The binder covers a patch of short helices and loops on an archaeal DUF2769 domain-containing protein. A proline, a tyrosine and several aliphatic side chains give the patch a nonpolar surface, with acidic residues alongside. The binder is a helical minibinder of 86 residues.

Target sequence: MDAFEKLQSELNALSEEERRNEIASMKGECICPDCPTYTQCASENDERLYCFLGKSPECIQSEQGCICPDCPVADKAGLTNIYFCTAGSEKAMRQEK

Starting binder sequence: SEEAEELVAAAFEILKLLRKIRESEKSDEEVEREAEERAEELARGIEELVREHREEFSERQLREFYDLRDLIRRKAEEVRERRLAQ

A model of the two together, with the target as the first chain:
């Protein structure tokens, strides 16, 4: 069980309120707004934390560089993929493998 | 391949180290230089992996490797530039 799987287990064990607070905390650490691939559309819709929440529905349609490996969330969650904003969450990408 | 997976894992580790250096108000110059050297070695390792195995990777995978190489070099350069500006 790697760090991501452990974190998912811990999140699943939390109450709904505690989980929301943890997600909010990770949103605060997320650096997607500083990414060259991030758009004004994404900013206006307060999109972030694609690694957990899933790909952008419409706002991000091209890949212009990825900084997720430099993100504090990537470190804390043991993320092993990039371009979550166009490809989906870490969990979704693991299931496709 | 196991080689590609090992390089990606190492890339995340070196980026974590470089980020911690940048977030520190003061760090050991020797530690900074070692991190920068390891970052460049990894960037070159990614280039070699792509050169030797290009046909094994999809266009998307190749783009991801090049983006990772570029990110590593950029973050190492940021550490060096901050040190030289002080």
């Amino acid at each position: 069980m790697d760090a991501f799987e452990k974190l998912q287990s811990e999140l699943n064990a939390l109450s709904e309120e505690e989980r929301r607070n943890e997600i909010a905390s990770m949103k605060g650490e997320c650096i997607c707004p500083d990414c060259p691939t991030y758009t004004q559309c994404a900013s206006e819709n307060d999109e972030r934390l694609y690694c957990f929440l899933g790909k952008s529905p419409e706002c991000i349609q091209s890949e212009q560089g990825c900084i997720c490996p430099d993100c504090p969330v990537a470190d804390k969650a043991g993320l092993t993929n990039i371009y979550f904003c166009t490809a989906g969450s870490e969990k979704a990408m693991r299931q496709e493998k | 391949s196991e080689e590609a997976e090992e390089l990606v894992a190492a890339a995340f580790e070196i980026l974590k180290l470089l980020r911690k250096i940048r977030e520190s108000e003061k760090s050991d110059e020797e530690v900074e230089r070692e991190a920068e050297e390891r970052a460049e070695e990894l960037a070159r390792g990614i280039e070699e992996l792509v050169r030797e195995h290009r046909e094994e990777f999809s266009e998307r995978q190749l783009r991801e490797f090049y983006d990772l190489r570029d990110l590593i070099r950029r973050k190492a350069e940021e550490v060096r530039e901050r040190r030289l500006a002080q």

All structures here are predicted, and each verdict on binding is computed from them rather than measured. Binder helices 1 and 3 lay hydrophobic side chains against the target's Pro69 and Ile82, and pair basic ones with its Glu63, Asp70 and Asp75. Each trial mutates the reference, meaning the best design so far, and is compared with it.

Trial 1 makes Leu71→Val in helix 3, where the leucine rests against target Ile67 and Pro69. Predicted binding moves sharply downward. The variant has no reliable docked position, so its contacts are unknown. Valine is shorter and branches next to the backbone, and may fail to reach the surface that leucine covers.

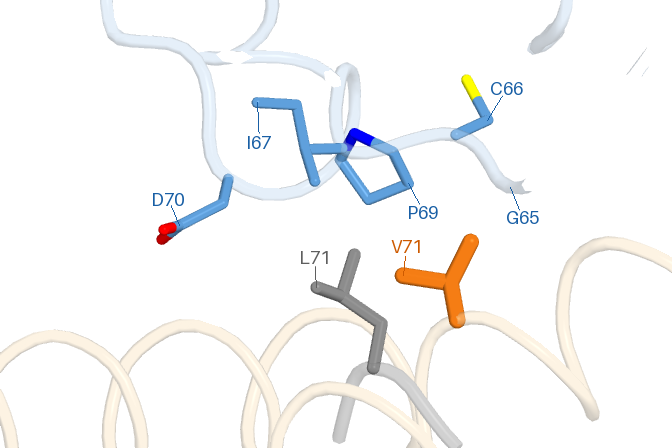
Leu71→Val near target Ile67, Pro69 and Asp70, with the old side chain gray, the new one orange and target residues blue. Here and below, any dashes link polar atoms that lie close in one sampled model; the description keeps to bonds found in a majority of the models.

Trial 2, Arg19→Trp, replaces a helix 1 arginine that forms a salt bridge with target Asp75. Modelled engagement of the target is greatly reduced, and no convincing complex emerges. Tryptophan cannot supply the positive charge, and its rigid ring may also fit poorly here.

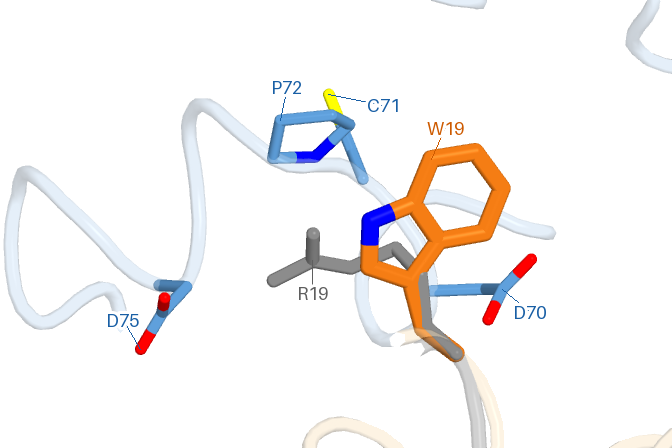
Arg19→Trp, laid onto the earlier design's pose, near target Asp70, Pro72 and Asp75.

Trial 3, Glu3→Leu, changes a residue early in helix 1 that has no consistent contact with the target. In this variant the predicted interaction is strengthened, and it becomes the reference. Leucine makes no lasting contact either, so the interface does not explain the gain, though an effect on the binder's own helix is possible.

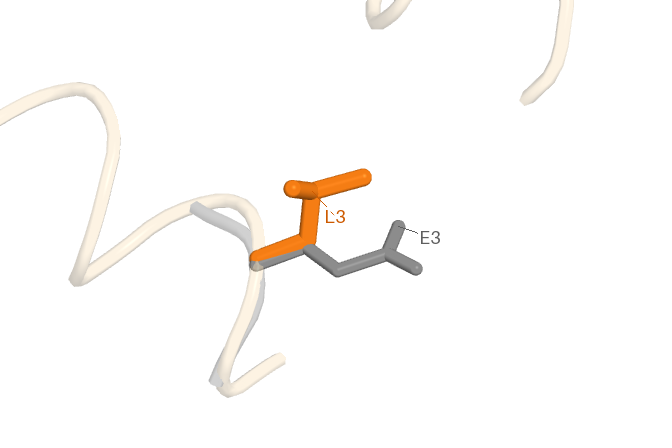
Glu3→Leu, with no target residue close enough to be drawn.

Trial 4 makes Phe12→Trp in helix 1, where the phenyl ring lies among target Pro69, Leu79, Thr80 and Ile82. The mutation is expected to leave the binder far less able to bind. The variant cannot be placed on the target with confidence, perhaps because the fused rings of tryptophan are too broad for this site.

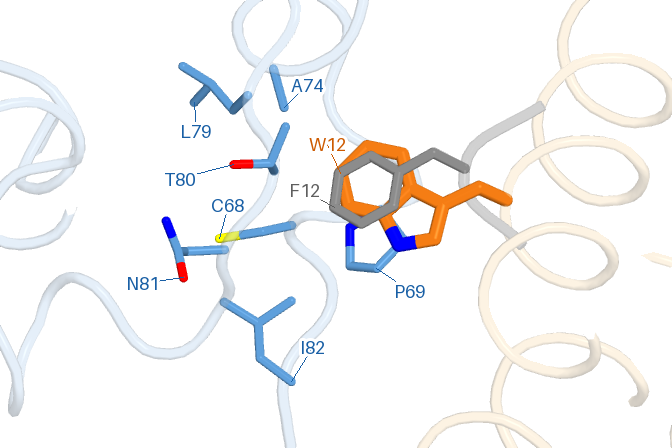
Phe12→Trp among target Pro69, Leu79, Thr80 and Ile82.

Trial 5, Leu15→Phe, alters a helix 1 residue that touches target Pro69. With phenylalanine introduced, predicted affinity falls. The ring meets both Pro69 and Asp70 of the target, but its bulk may keep the neighboring side chains from settling into place.

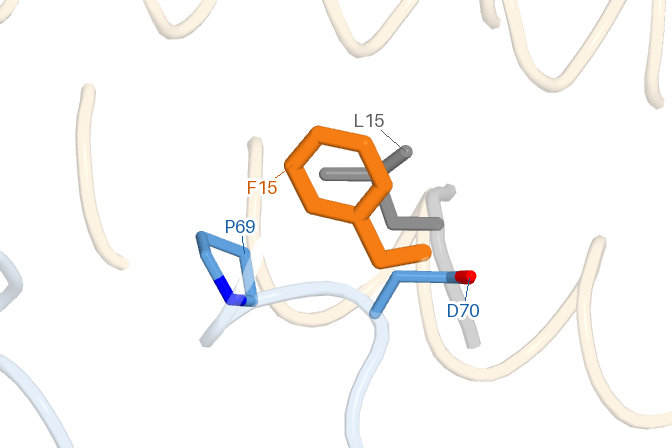
Leu15→Phe beside target Pro69 and Asp70.

Trial 6 makes Asp67→Pro in helix 3, where the aspartate lies against target Tyr83 and hydrogen bonds to it. The computed effect is strongly unfavorable for binding. Proline still touches Tyr83, but the hydrogen bond disappears, as does the salt bridge from binder Arg60 to target Glu63. Proline lacks the backbone NH that a helix uses, so distortion probably adds to the damage.

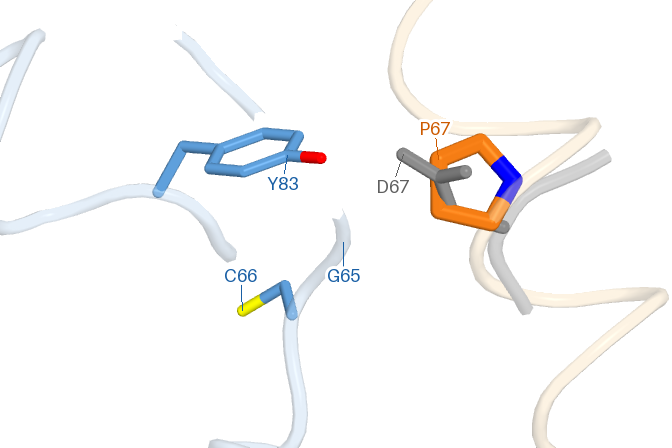
Asp67→Pro near target Gly65, Cys66 and Tyr83.

Trial 7, Gly45→Ala, lies in helix 2, at a position with no regular target contact. The direction of predicted binding is downward. Alanine likewise makes no steady contact, leaving the result unexplained by the interface. Its usual advantage over glycine in helices does not guarantee a better design.

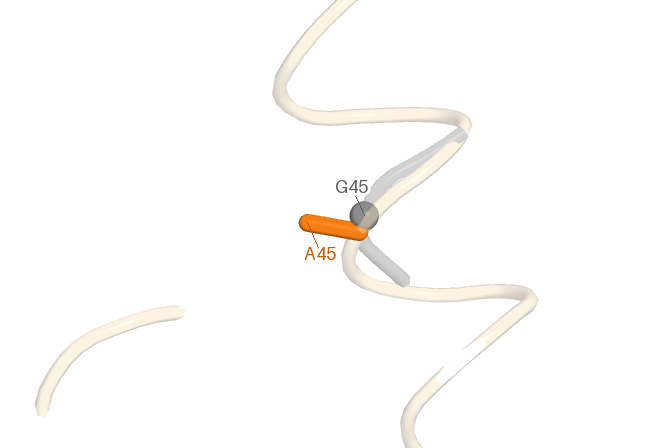
Gly45→Ala, with no target residue near enough to show.

Trial 8, Asp67→Gly, removes the side chain that hydrogen bonds to target Tyr83. Predicted engagement is far below that of the reference, and the binder finds no dependable placement. Neither glycine nor proline can make the aspartate's hydrogen bond, and both tend to destabilize helices, so these trials cannot separate the two likely causes.

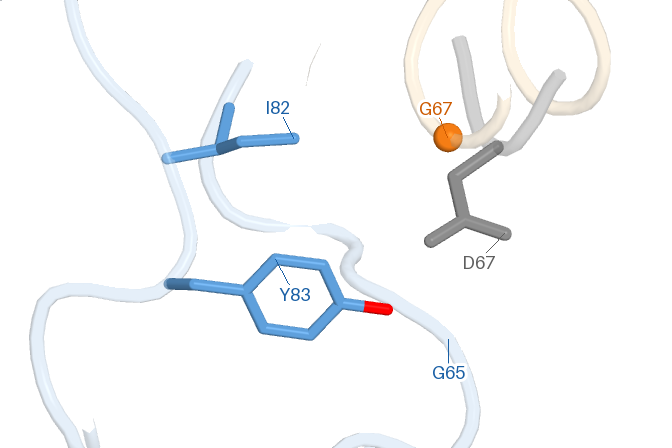
Asp67→Gly near target Gly65, Ile82 and Tyr83.

Trial 9, Phe12→Tyr, adds a hydroxyl to the ring that sits among target Pro69, Leu79, Thr80 and Ile82. The modelled interaction is strengthened, and Glu3→Leu + Phe12→Tyr becomes the reference. Tyrosine keeps those contacts, reaches target Ala74 and hydrogen bonds to the backbone of target Asn81. Binder Arg19 also comes to lie against target Asp75. Unlike tryptophan, tyrosine preserves the width of the ring, which probably lets it fit while adding a polar contact.

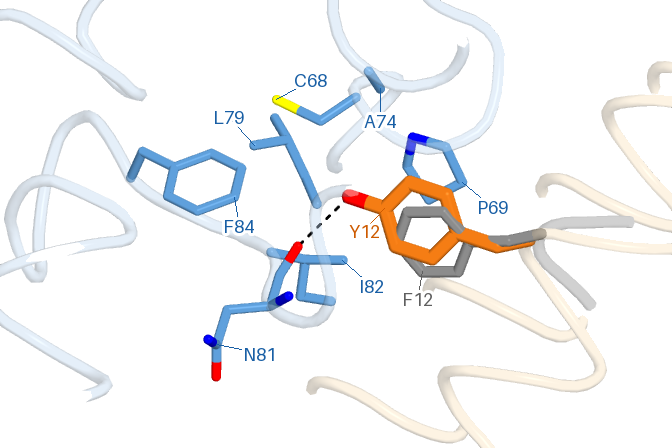
Phe12→Tyr among target Pro69, Ala74, Leu79, Asn81 and Ile82.

Trial 10, Glu64→Asp, shortens a helix 3 side chain that leans on target Ile82 and Tyr83. The variant is expected to be about as able to bind as the reference, which stays unchanged. Aspartate keeps Ile82, loses Tyr83 and sits near the like charge of target Glu63, while binder Arg19 gains contact with target Pro72. These changes may be minor, or may offset one another.

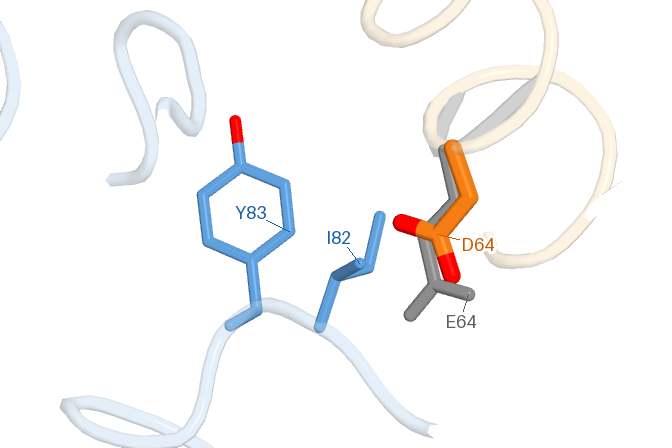
Glu64→Asp beside target Ile82 and Tyr83.

Trial 11 makes Arg60→Met in helix 3, where the arginine forms a salt bridge with target Glu63 and a hydrogen bond with target Thr86. With methionine in place, predicted affinity holds steady, and the mutation is not carried forward. Both polar links give way to simple packing against Glu63. They may be dispensable because binder Arg63 can also pair with that glutamate.

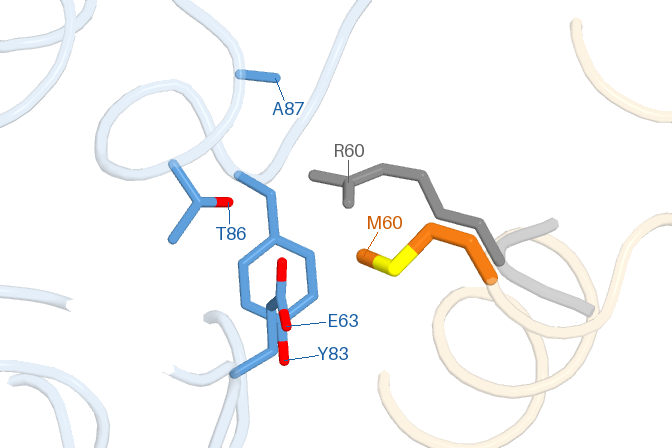
Arg60→Met near target Glu63, Tyr83 and Thr86.

Trial 12, Leu15→Val, returns to the helix 1 leucine that touches target Pro69. The computed effect is favorable for binding, and valine joins the reference. It contacts target Pro69 and Asp70, while binder Arg19 stops packing against target Asp75 but retains its salt bridge. Phenylalanine at position 15 touches the same target residues with the opposite outcome, which suggests that size matters: a compact side chain may let the helix seat more comfortably.

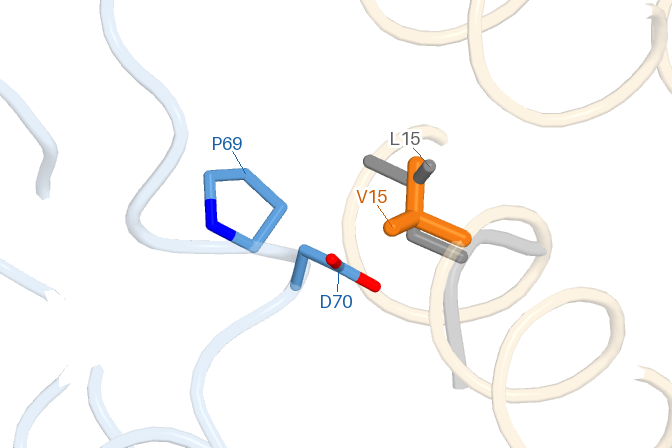
Leu15→Val beside target Pro69 and Asp70.

Trial 13, Tyr12→Phe, restores the original ring. In the current reference, the tyrosine touches target Cys68, Pro69, Ala74, Leu79 and Ile82 and bonds to the Asn81 backbone. Predicted engagement is comparable to that of the reference, so tyrosine stays. Phenylalanine lies against target Pro69, Leu79, Thr80, Asn81 and Ile82 without the hydrogen bond. The hydroxyl's advantage thus seems to depend on context, since it is no longer evident with Val15 in the binder.

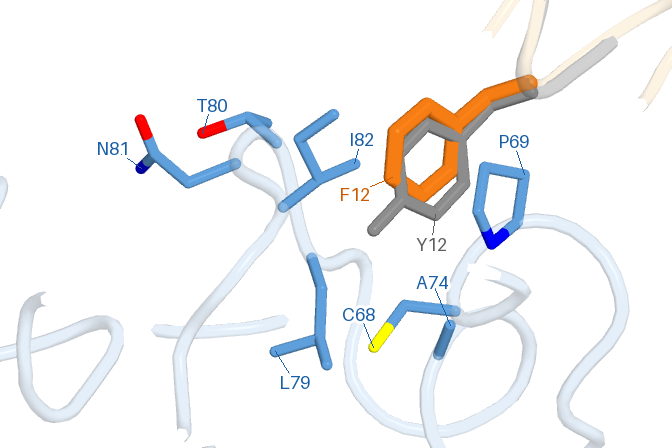
Tyr12→Phe among target Pro69, Leu79, Thr80, Asn81 and Ile82.

Trial 14, Lys16→Asp, changes a helix 1 lysine that lies along target Asp75 and forms a salt bridge with it. In this variant the predicted interaction is greatly weakened. The new carboxylate sits close to that of Asp75, so the likely cause is an attraction turned into a repulsion.

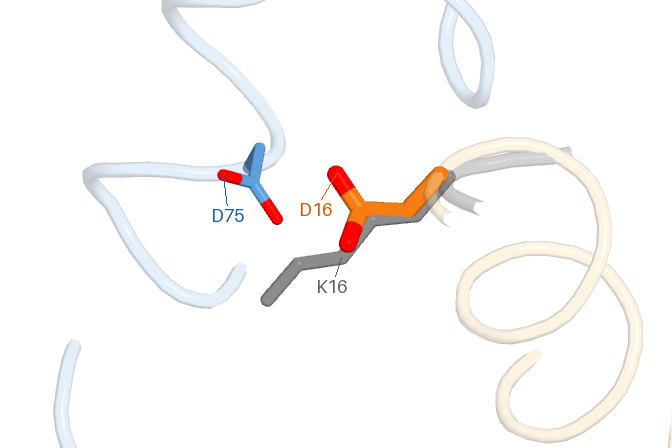
Lys16→Asp beside target Asp75.

Trial 15 makes Leu68→Phe in helix 3, where the leucine now rests on target Ile82. The mutation is predicted to leave the binder much less able to bind. The ring touches target Pro69 as well as Ile82, so lost contacts do not explain the result. As at binder position 15, an aromatic ring may crowd the surface around Pro69.

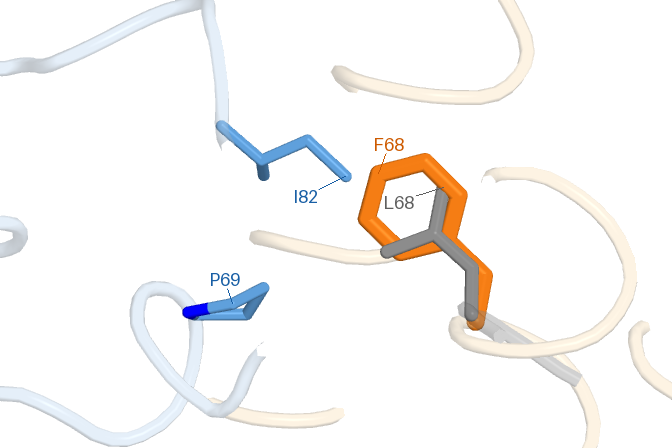
Leu68→Phe beside target Pro69 and Ile82.

Trial 16, Val8→Thr, changes a helix 1 residue that only grazes target Thr80. The modelled effect is unfavorable for binding. Threonine brushes target Thr80 and Ile82, contacts too faint to account for the outcome. Exchanging a methyl for a hydroxyl may be costly in partly nonpolar surroundings.

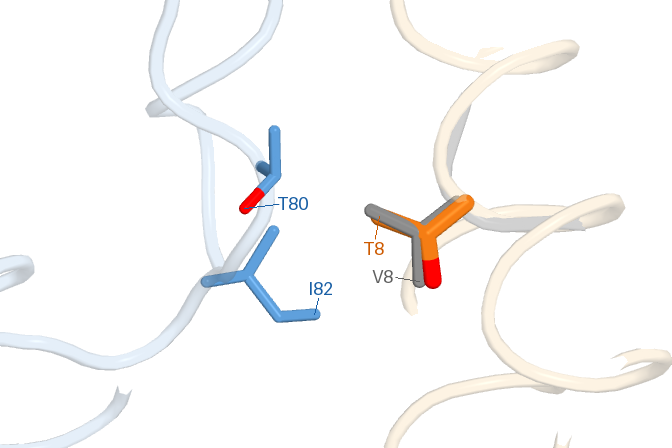
Val8→Thr near target Thr80 and Ile82.

The best design overall is Glu3→Leu + Phe12→Tyr + Leu15→Val. Its interface is modelled with confidence, and its predicted binding is far better than that of the starting design.

Final binder sequence: SELAEELVAAAYEIVKLLRKIRESEKSDEEVEREAEERAEELARGIEELVREHREEFSERQLREFYDLRDLIRRKAEEVRERRLAQ

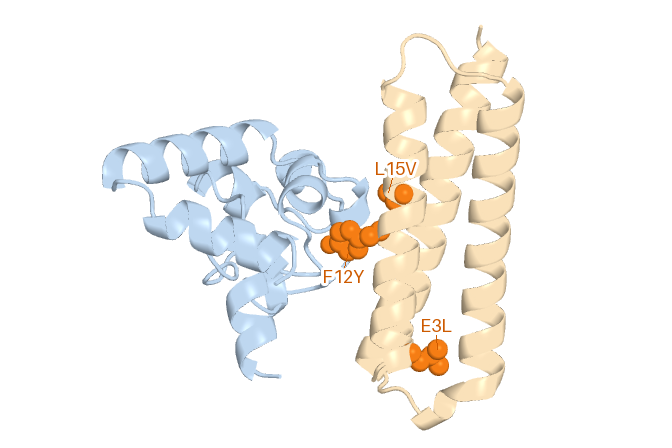
The final complex, with the target pale blue, the binder pale orange and the mutated side chains Leu3, Tyr12 and Val15 as orange spheres.

Against this target, the predictions favor closely sized side chains over the surface around its Pro69 and Ile82. Binder position 12 suits a single aromatic ring, with tyrosine able to bond to the target backbone and phenylalanine doing about as well alongside Val15. Position 15 prefers compact valine, while positions 68 and 71 do better with leucine than with the alternatives tried. At or beyond the edge of the interface, binder Leu3, Val8 and Gly45 are favored for reasons the contacts do not reveal.

Around this core, the predictions favor basic residues facing the target's acids, especially binder Lys16 and Arg19 at target Asp75, and they favor keeping binder Asp67 against target Tyr83. Binder Arg22 and Lys75 pair with target Asp70, and binder Arg63 with target Glu63, although these pairings are untested. Positions 60 and 64 are more forgiving, accepting methionine and aspartate respectively. The changes to avoid are tryptophan at 12 or 19, phenylalanine at 15 or 68, valine at 71, a negative charge at 16, and proline or glycine at 67.